# Side-chain substitutions in a nanobody against a Fusobacterium PRD protein

The target is a PRD domain-containing protein from Fusobacterium.

Target sequence: MKELLKDVQTRLKMSDEEFDMYLPDAEHTTKILKEEKIEFLPDFKLVFYAHMISLAKRLKEDIALDCGDDCPEDEVEREAIEVSEKIIIPLAEKYKRDLNRMEIVLAAIQLQLAMEMQKEN

Starting nanobody, numbered sequentially along the chain: QVQLVESGGGLVQAGGSLRLSCVVSGSVSFVFSMGWYRQAPGKQRELVAAIYYFDVPRYVDSVKGRFTISKDNAKKTVYLQMNSLKPEDTADYFCNLRKGPREDNHVWGQGTQVTVSS

Folding the sequences together gives this model.
Amino acid sequence: MKELLKDVQTRLKMSDEEFDMYLPDAEHTTKILKEEKIEFLPDFKLVFYAHMISLAKRLKEDIALDCGDDCPEDEVEREAIEVSEKIIIPLAEKYKRDLNRMEIVLAAIQLQLAMEMQKEN
Amino acid sequence: QVQLVESGGGLVQAGGSLRLSCVVSGSVSFVFSMGWYRQAPGKQRELVAAIYYFDVPRYVDSVKGRFTISKDNAKKTVYLQMNSLKPEDTADYFCNLRKGPREDNHVWGQGTQVTVSS
Repeated sequence: MKELLKDVQTRLKMSDEEFDMYLPDAEHTTKILKEEKIEFLPDFKLVFYAHMISLAKRLKEDIALDCGDDCPEDEVEREAIEVSEKIIIPLAEKYKRDLNRMEIVLAAIQLQLAMEMQKEN
Repeated sequence: QVQLVESGGGLVQAGGSLRLSCVVSGSVSFVFSMGWYRQAPGKQRELVAAIYYFDVPRYVDSVKGRFTISKDNAKKTVYLQMNSLKPEDTADYFCNLRKGPREDNHVWGQGTQVTVSS
């Protein structure tokens, strides 16, 4: 985990000080993934944690992603949406932001891929 | 509506190389992944390689190190470079586009035959 988080910090080009602010959010994410028994292959894990730290930063900075008219909500199964909500709703509450549907869907897409890959093994 | 057109298949000697191309035409709002599947006679269609929208590739173990998937977004094209080809690579190769991670969101090309002679 520590080695992965260093790679995430490098990918995001964050200072130690900035990245340390989001470590609790990474720990929260890890807790939910463990409870839901979701495992990522290494390269996919790096991308997912990079996404979740970027999401936490967008919440802190009050930056909303905009899907316009083409939100891919119909492309994701309910199970993956539910896991995404378990991760993201507490983060939105922590940063005092409204829930952003695009954030839920984008994280759910990667979660569903991880679930699909686990079933193939 | 989106369509996929494959090219680059053919007959090649074992140890040789081929490069498959797949051109995407039409429009699609979100591309989750593009990739290649193959189907040998009497076998089920299987994933060969995929590249996801976050630029991570995936390969089936039997082609790892020999095949390389890549994409050119400007040309709306995905490529499969196949090196060190073996007779067991003989199959119909199908370009695939997924609109999302749901199992029913696949778009298929017509296929291109690859035959590797011993």

All structures and effects described here are computed predictions, and no binding was measured.

## 1. Binder Arg102, CDR3

With phenylalanine in place of Arg102, the predicted verdict is a greatly impaired binder. The arginine lies against target Glu75 and Glu77 and forms a salt bridge with the latter. The variant cannot be placed reliably on the target, perhaps because an uncharged ring is a poor partner for this acidic patch.

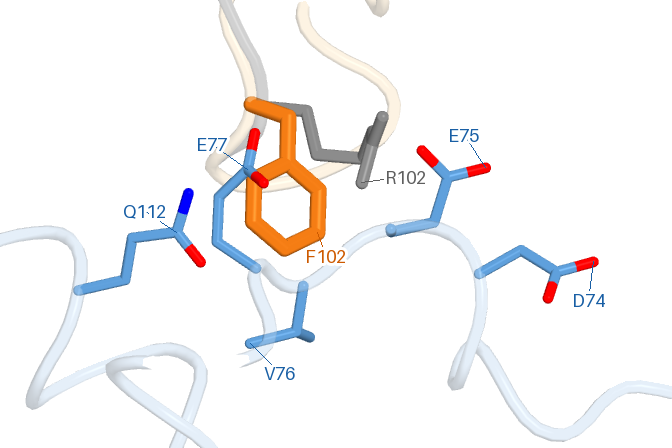
Phenylalanine in place of Arg102, overlaid on the earlier pose near target Glu75 and Glu77, with the old side chain gray, the new one orange and target residues blue. Only one of the repeated predictions is pictured each time, with dashes for its possible hydrogen bonds; the text follows the consensus of the predictions, so the two can differ.

## 2. Binder Asn105, CDR3

Tyrosine in place of Asn105 leaves predicted affinity about flat. A hydrogen bond to target Glu75 gives way to packing against the same residue, and binder Glu103 comes close to the like-charged target Glu120. The added packing may offset these drawbacks, but the starting design remains the best so far.

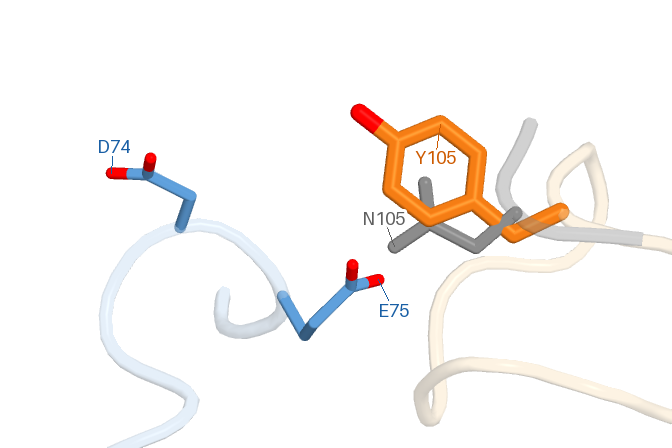
Tyrosine in place of Asn105, beside target Asp74 and Glu75.

## 3. Binder Gly100, CDR3

With alanine in place of Gly100, the binder's modelled hold on the target is essentially unchanged. Glycine only grazes target Glu75, whereas alanine rests against it. A methyl group evidently fits but appears to offer little to a charged neighbour, and glycine is retained.

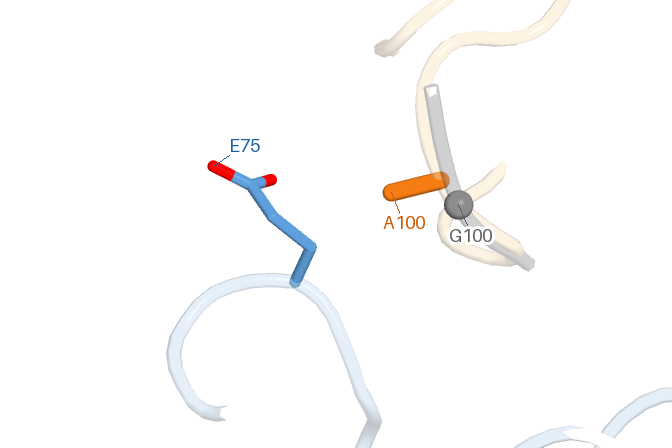
Alanine in place of Gly100, beside target Glu75.

## 4. Binder Val56, CDR2

Alanine in place of Val56 is predicted to reduce binding sharply. Valine sits against Asp43 and Phe44 on a target helix, and the variant has no dependable pose. The branched side chain probably fills space beside the phenylalanine ring that a lone methyl group cannot.

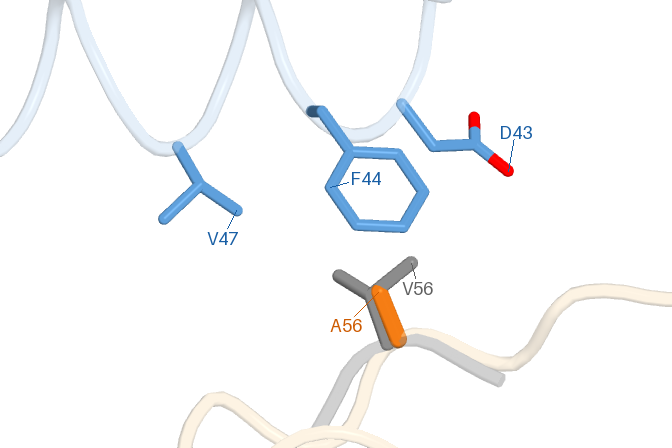
Alanine in place of Val56, near target Asp43, Phe44 and Val47.

## 5. Binder Lys99, CDR3

Arginine in place of Lys99 seems to do little to predicted binding. Either side chain makes only marginal contact with target Glu75. The substitution conserves the positive charge without creating a salt bridge, and it is not carried forward.

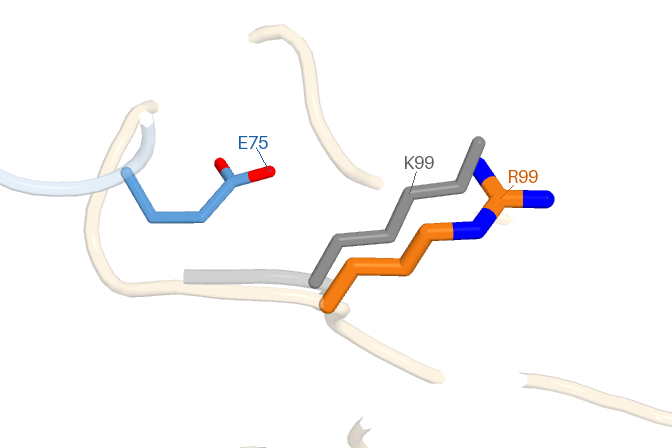
Arginine in place of Lys99, near target Glu75.

## 6. Binder Tyr52, CDR2

Leucine in place of Tyr52 gives a severely impaired binder in the prediction. Tyrosine covers a hydrophobic patch formed by target Phe44, Leu113 and Met117, while the variant's placement is uncertain. Leucine is also hydrophobic, which suggests that the reach and flat face of the ring matter here.

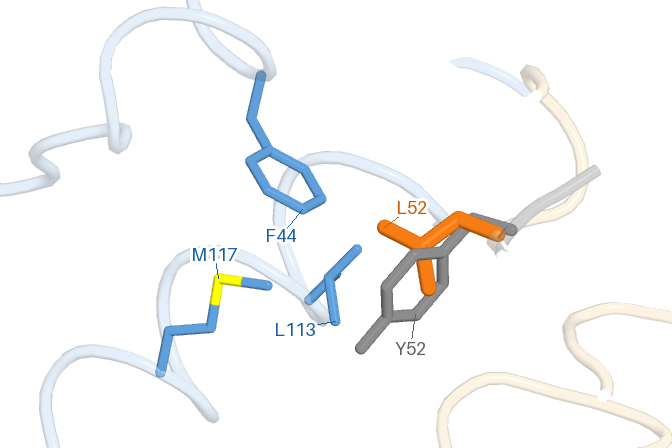
Leucine in place of Tyr52, overlaid on the earlier pose near target Phe44, Leu113 and Met117.

## 7. Binder Tyr52, CDR2

Aspartate in place of Tyr52 lowers predicted affinity. Again no trustworthy pose emerges to show what replaces the packing on target Phe44, Leu113 and Met117. A short carboxylate is ill suited to this nonpolar surface, although the loss of the ring is the likely explanation shared with leucine. Tyrosine stays.

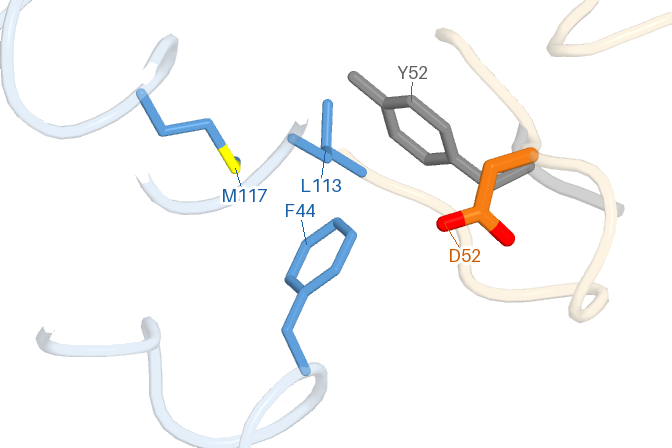
Aspartate in place of Tyr52, near target Phe44, Leu113 and Met117.

## 8. Binder Gly100, CDR3

With lysine in place of Gly100, the predicted hold on the target is weaker. Glycine skims target Glu75, but the opposite charge of lysine does not yield a well-defined complex. Since alanine is tolerated, the length or charge of lysine is a more plausible cause than a strict need for glycine.

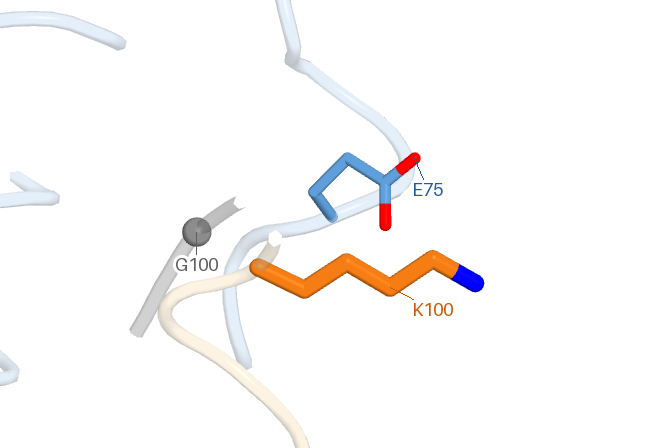
Lysine in place of Gly100, near target Glu75.

## 9. Binder Phe54, CDR2

Glutamine in place of Phe54 is predicted to enhance binding. Phenylalanine contacts target Phe44, Val47, Gln110 and Leu113. Of these, glutamine keeps only Val47, but it adds a hydrogen bond to target His51. Binder Tyr53 also gains contact with target Gln110, and binder Val56 with target Val47.

The polar partner and the repacked neighbours apparently outweigh the lost ring. This variant becomes the best design so far.

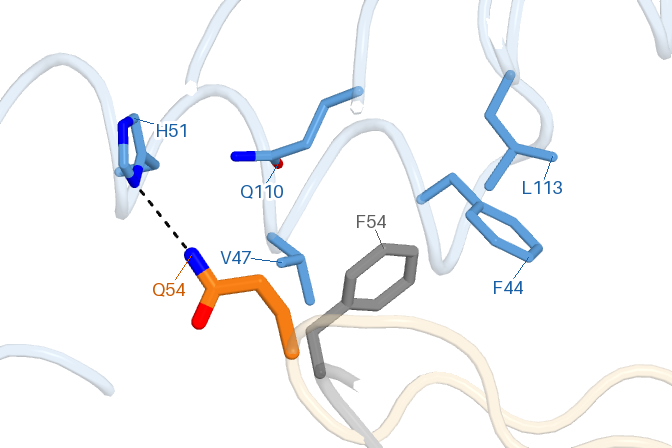
Glutamine in place of Phe54, among target Phe44, Val47, His51, Gln110 and Leu113.

## 10. Binder Phe30, CDR1

Arginine in place of Phe30 seems to hurt predicted binding. Phenylalanine lies against target Pro72 and Ile109. Arginine keeps Pro72 and forms a salt bridge with target Asp70, but loses Ile109. Elsewhere, binder Tyr53 gains contact with target Phe44, Val47 and Leu113, while binder Gln54 loses its hydrogen bond to target His51.

The salt bridge seemingly cannot repay the lost nonpolar contact and the disturbance to CDR2, so phenylalanine is kept.

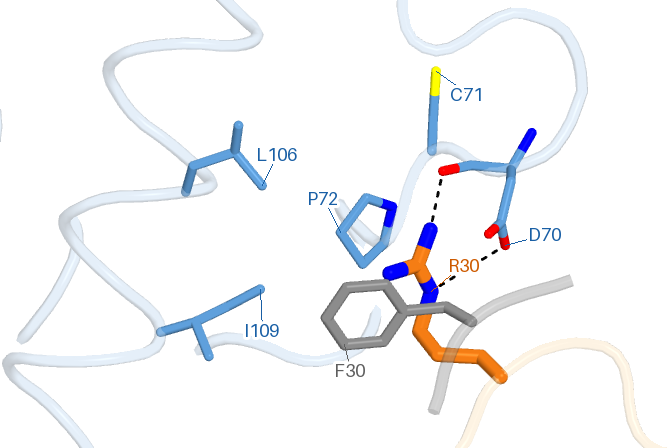
Arginine in place of Phe30, near target Asp70, Pro72 and Ile109.

## 11. Binder Gln54, CDR2

Threonine in place of Gln54 yields an impaired binder in the prediction. It still touches target Val47 but makes no hydrogen bond to target His51, and binder Tyr53 loses contact with target Gln110. Threonine is probably too short to reach the histidine. Both phenylalanine and threonine lack this bond, and both fare worse than glutamine.

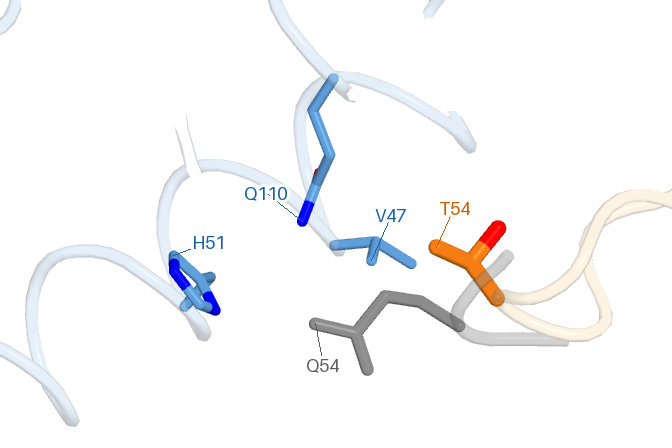
Threonine in place of Gln54, near target Val47, His51 and Gln110.

## 12. Binder Arg58, CDR2

Leucine in place of Arg58 sends predicted affinity steeply down. In the best design so far, arginine lies along target Phe44 and Met117 and forms a salt bridge with target Glu120. Leucine retains only Phe44. The position appears to use both the long stem and the charged tip of arginine, though this variant does not separate their contributions.

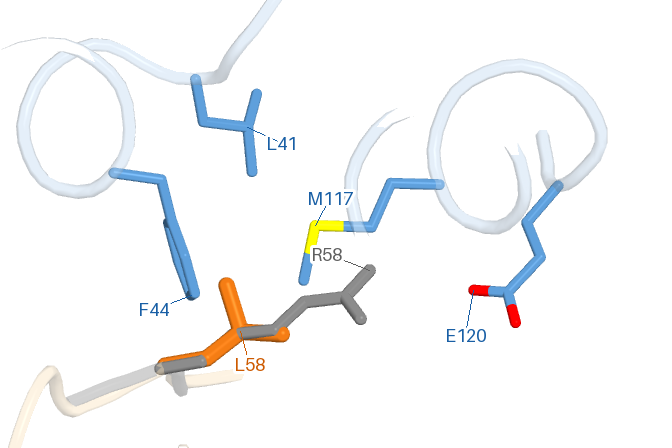
Leucine in place of Arg58, near target Phe44, Met117 and Glu120.

## 13. Binder Ser29, CDR1

With tyrosine in place of Ser29, the modelled hold on the target is much weaker. Both residues contact Asp70 in a target loop, so the contacts do not explain the loss. The bulky ring may be difficult to accommodate, and serine is retained.

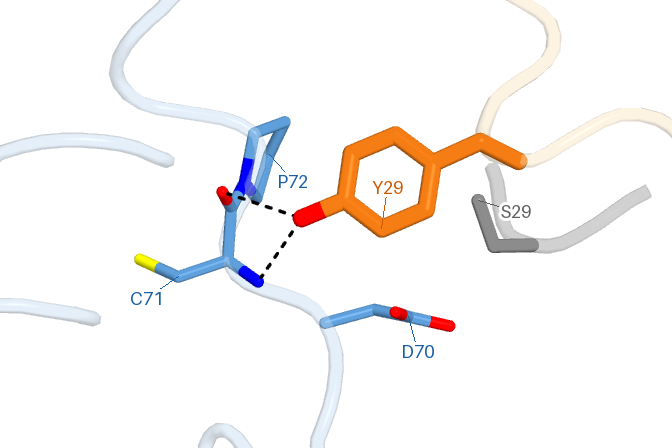
Tyrosine in place of Ser29, beside target Asp70, Cys71 and Pro72.

## 14. Binder Pro101, CDR3

Phenylalanine in place of Pro101 is predicted to enhance binding. In the best design so far, proline touches target Glu75 and Gln112. Phenylalanine leaves Glu75, keeps Gln112 and reaches target Ile109 and Leu113. Binder Phe32 meanwhile gives up target Leu113 and gains target Pro72 and Glu75.

The larger ring probably covers the hydrophobic face of the target helix more fully. The substitution is carried forward alongside Gln54.

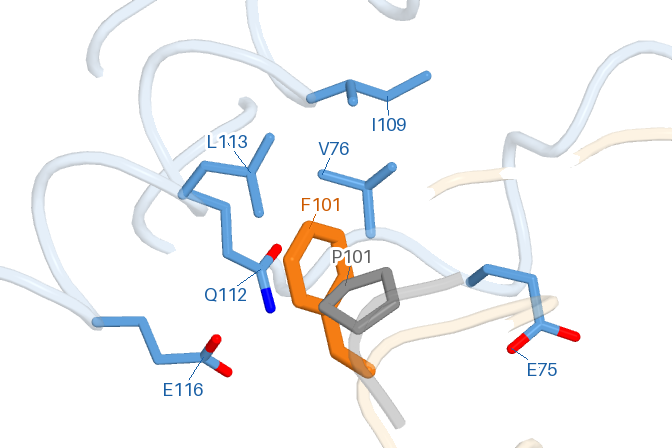
Phenylalanine in place of Pro101, near target Glu75, Ile109, Gln112 and Leu113.

## 15. Binder Lys99, CDR3

Asparagine in place of Lys99 seems to make no real difference to predicted binding. Like lysine and arginine, it only brushes target Glu75. Neither charge nor length appears to matter much at this peripheral position, and lysine stays.

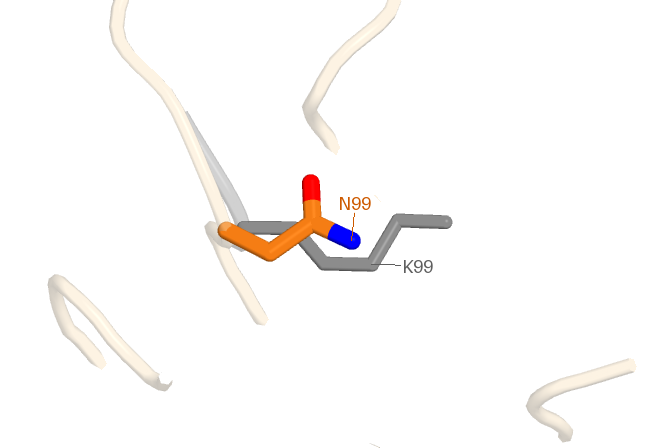
Asparagine in place of Lys99, with no target residue close enough to be drawn.

## 16. Binder Tyr53, CDR2

For tryptophan in place of Tyr53, the computed verdict is an impaired binder. Tryptophan keeps the tyrosine's contacts with target Ile109 and Gln110 and adds target Leu106. However, binder Phe32 returns to target Leu113 and loses target Pro72 and Glu75. The larger ring may unsettle the neighbouring packing at a cost greater than its own gain.

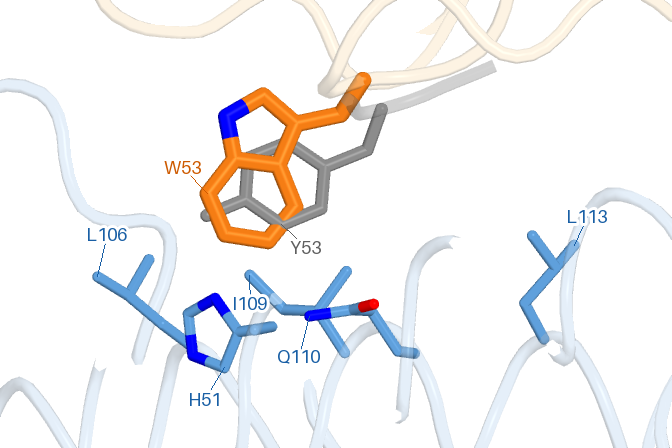
Tryptophan in place of Tyr53, near target Leu106, Ile109 and Gln110.

## 17. Binder Tyr53, CDR2

Threonine in place of Tyr53 brings predicted affinity far down. Where tyrosine rests on target Ile109 and Gln110, threonine loses the former and scarcely reaches the latter. Together with the tryptophan variant, this suggests that the site suits a ring of about tyrosine's size, so tyrosine remains.

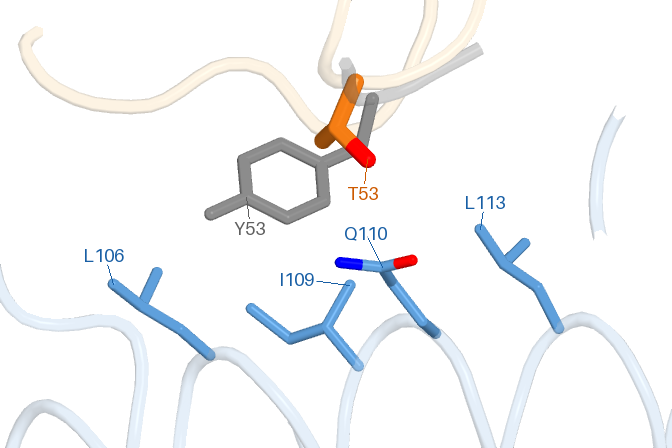
Threonine in place of Tyr53, near target Ile109 and Gln110.

## 18. Binder Asn105, CDR3

With arginine in place of Asn105, the binder's predicted hold on the target is stronger. Asparagine hydrogen-bonds to target Glu75, whereas arginine both packs against it and forms a salt bridge. Tyrosine offered packing without benefit in an earlier design, so the complementary charge is the likely source of the gain. The substitution is kept.

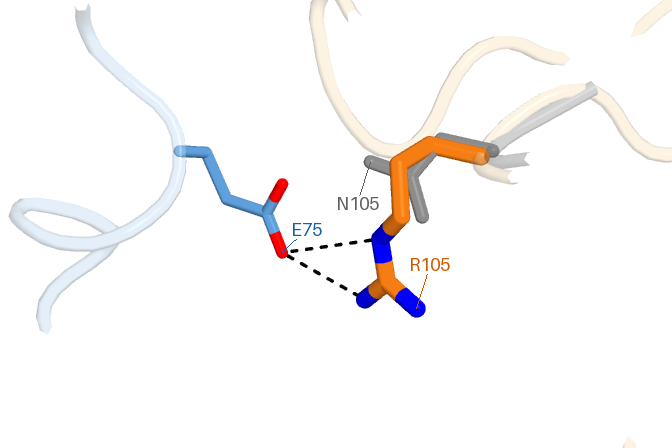
Arginine in place of Asn105, beside target Glu75.

## The best design

The best design overall carries glutamine in place of Phe54, phenylalanine in place of Pro101 and arginine in place of Asn105. It is predicted to bind far better than the starting nanobody, and its interface is modelled with confidence.

Final sequence: QVQLVESGGGLVQAGGSLRLSCVVSGSVSFVFSMGWYRQAPGKQRELVAAIYYQDVPRYVDSVKGRFTISKDNAKKTVYLQMNSLKPEDTADYFCNLRKGFREDRHVWGQGTQVTVSS

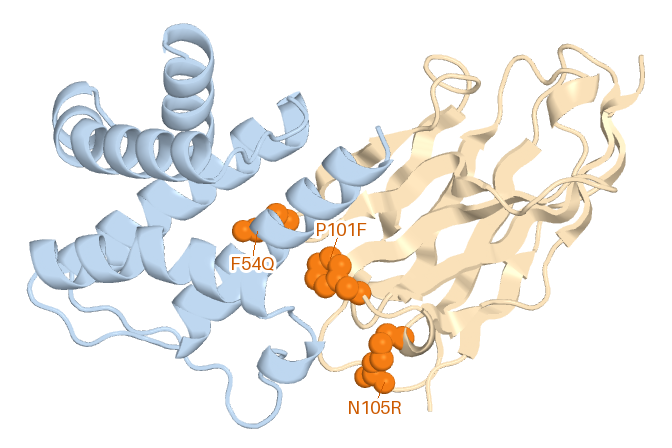
The whole final complex, with the target pale blue, the binder pale orange and the side chains that differ from the start as orange spheres.

## What the predictions favor against this target

At the centre, the predictions favor close packing on the target's helices. Binder Tyr52 covers target Phe44, Leu113 and Met117, while binder Val56 supports it against target Phe44 and Val47. Binder Phe30, Phe32, Tyr53 and Phe101 gather aromatic rings around target Ile109. Binder position 54 is better served by a polar side chain long enough to hydrogen-bond to target His51.

Around this centre, the predictions favor arginines that reach acidic residues: binder Arg58 with target Glu120, and binder Arg105 with target Glu75. Binder Arg98 pairs with target Glu116, although no variant tests it. Binder Arg102 also appears worth keeping, even though its initial salt bridge to target Glu77 is not among the final contacts.

The changes to avoid are smaller side chains at binder positions 52, 53 and 56, hydrophobic replacements for Arg58 or Arg102, and extra bulk at 29 or 53. Binder position 100 suits glycine or alanine, and position 99 tolerates each residue tried. Positive charge is not favored everywhere near the target's acidic residues, since lysine at binder position 100 and arginine at position 30 both weaken predicted binding.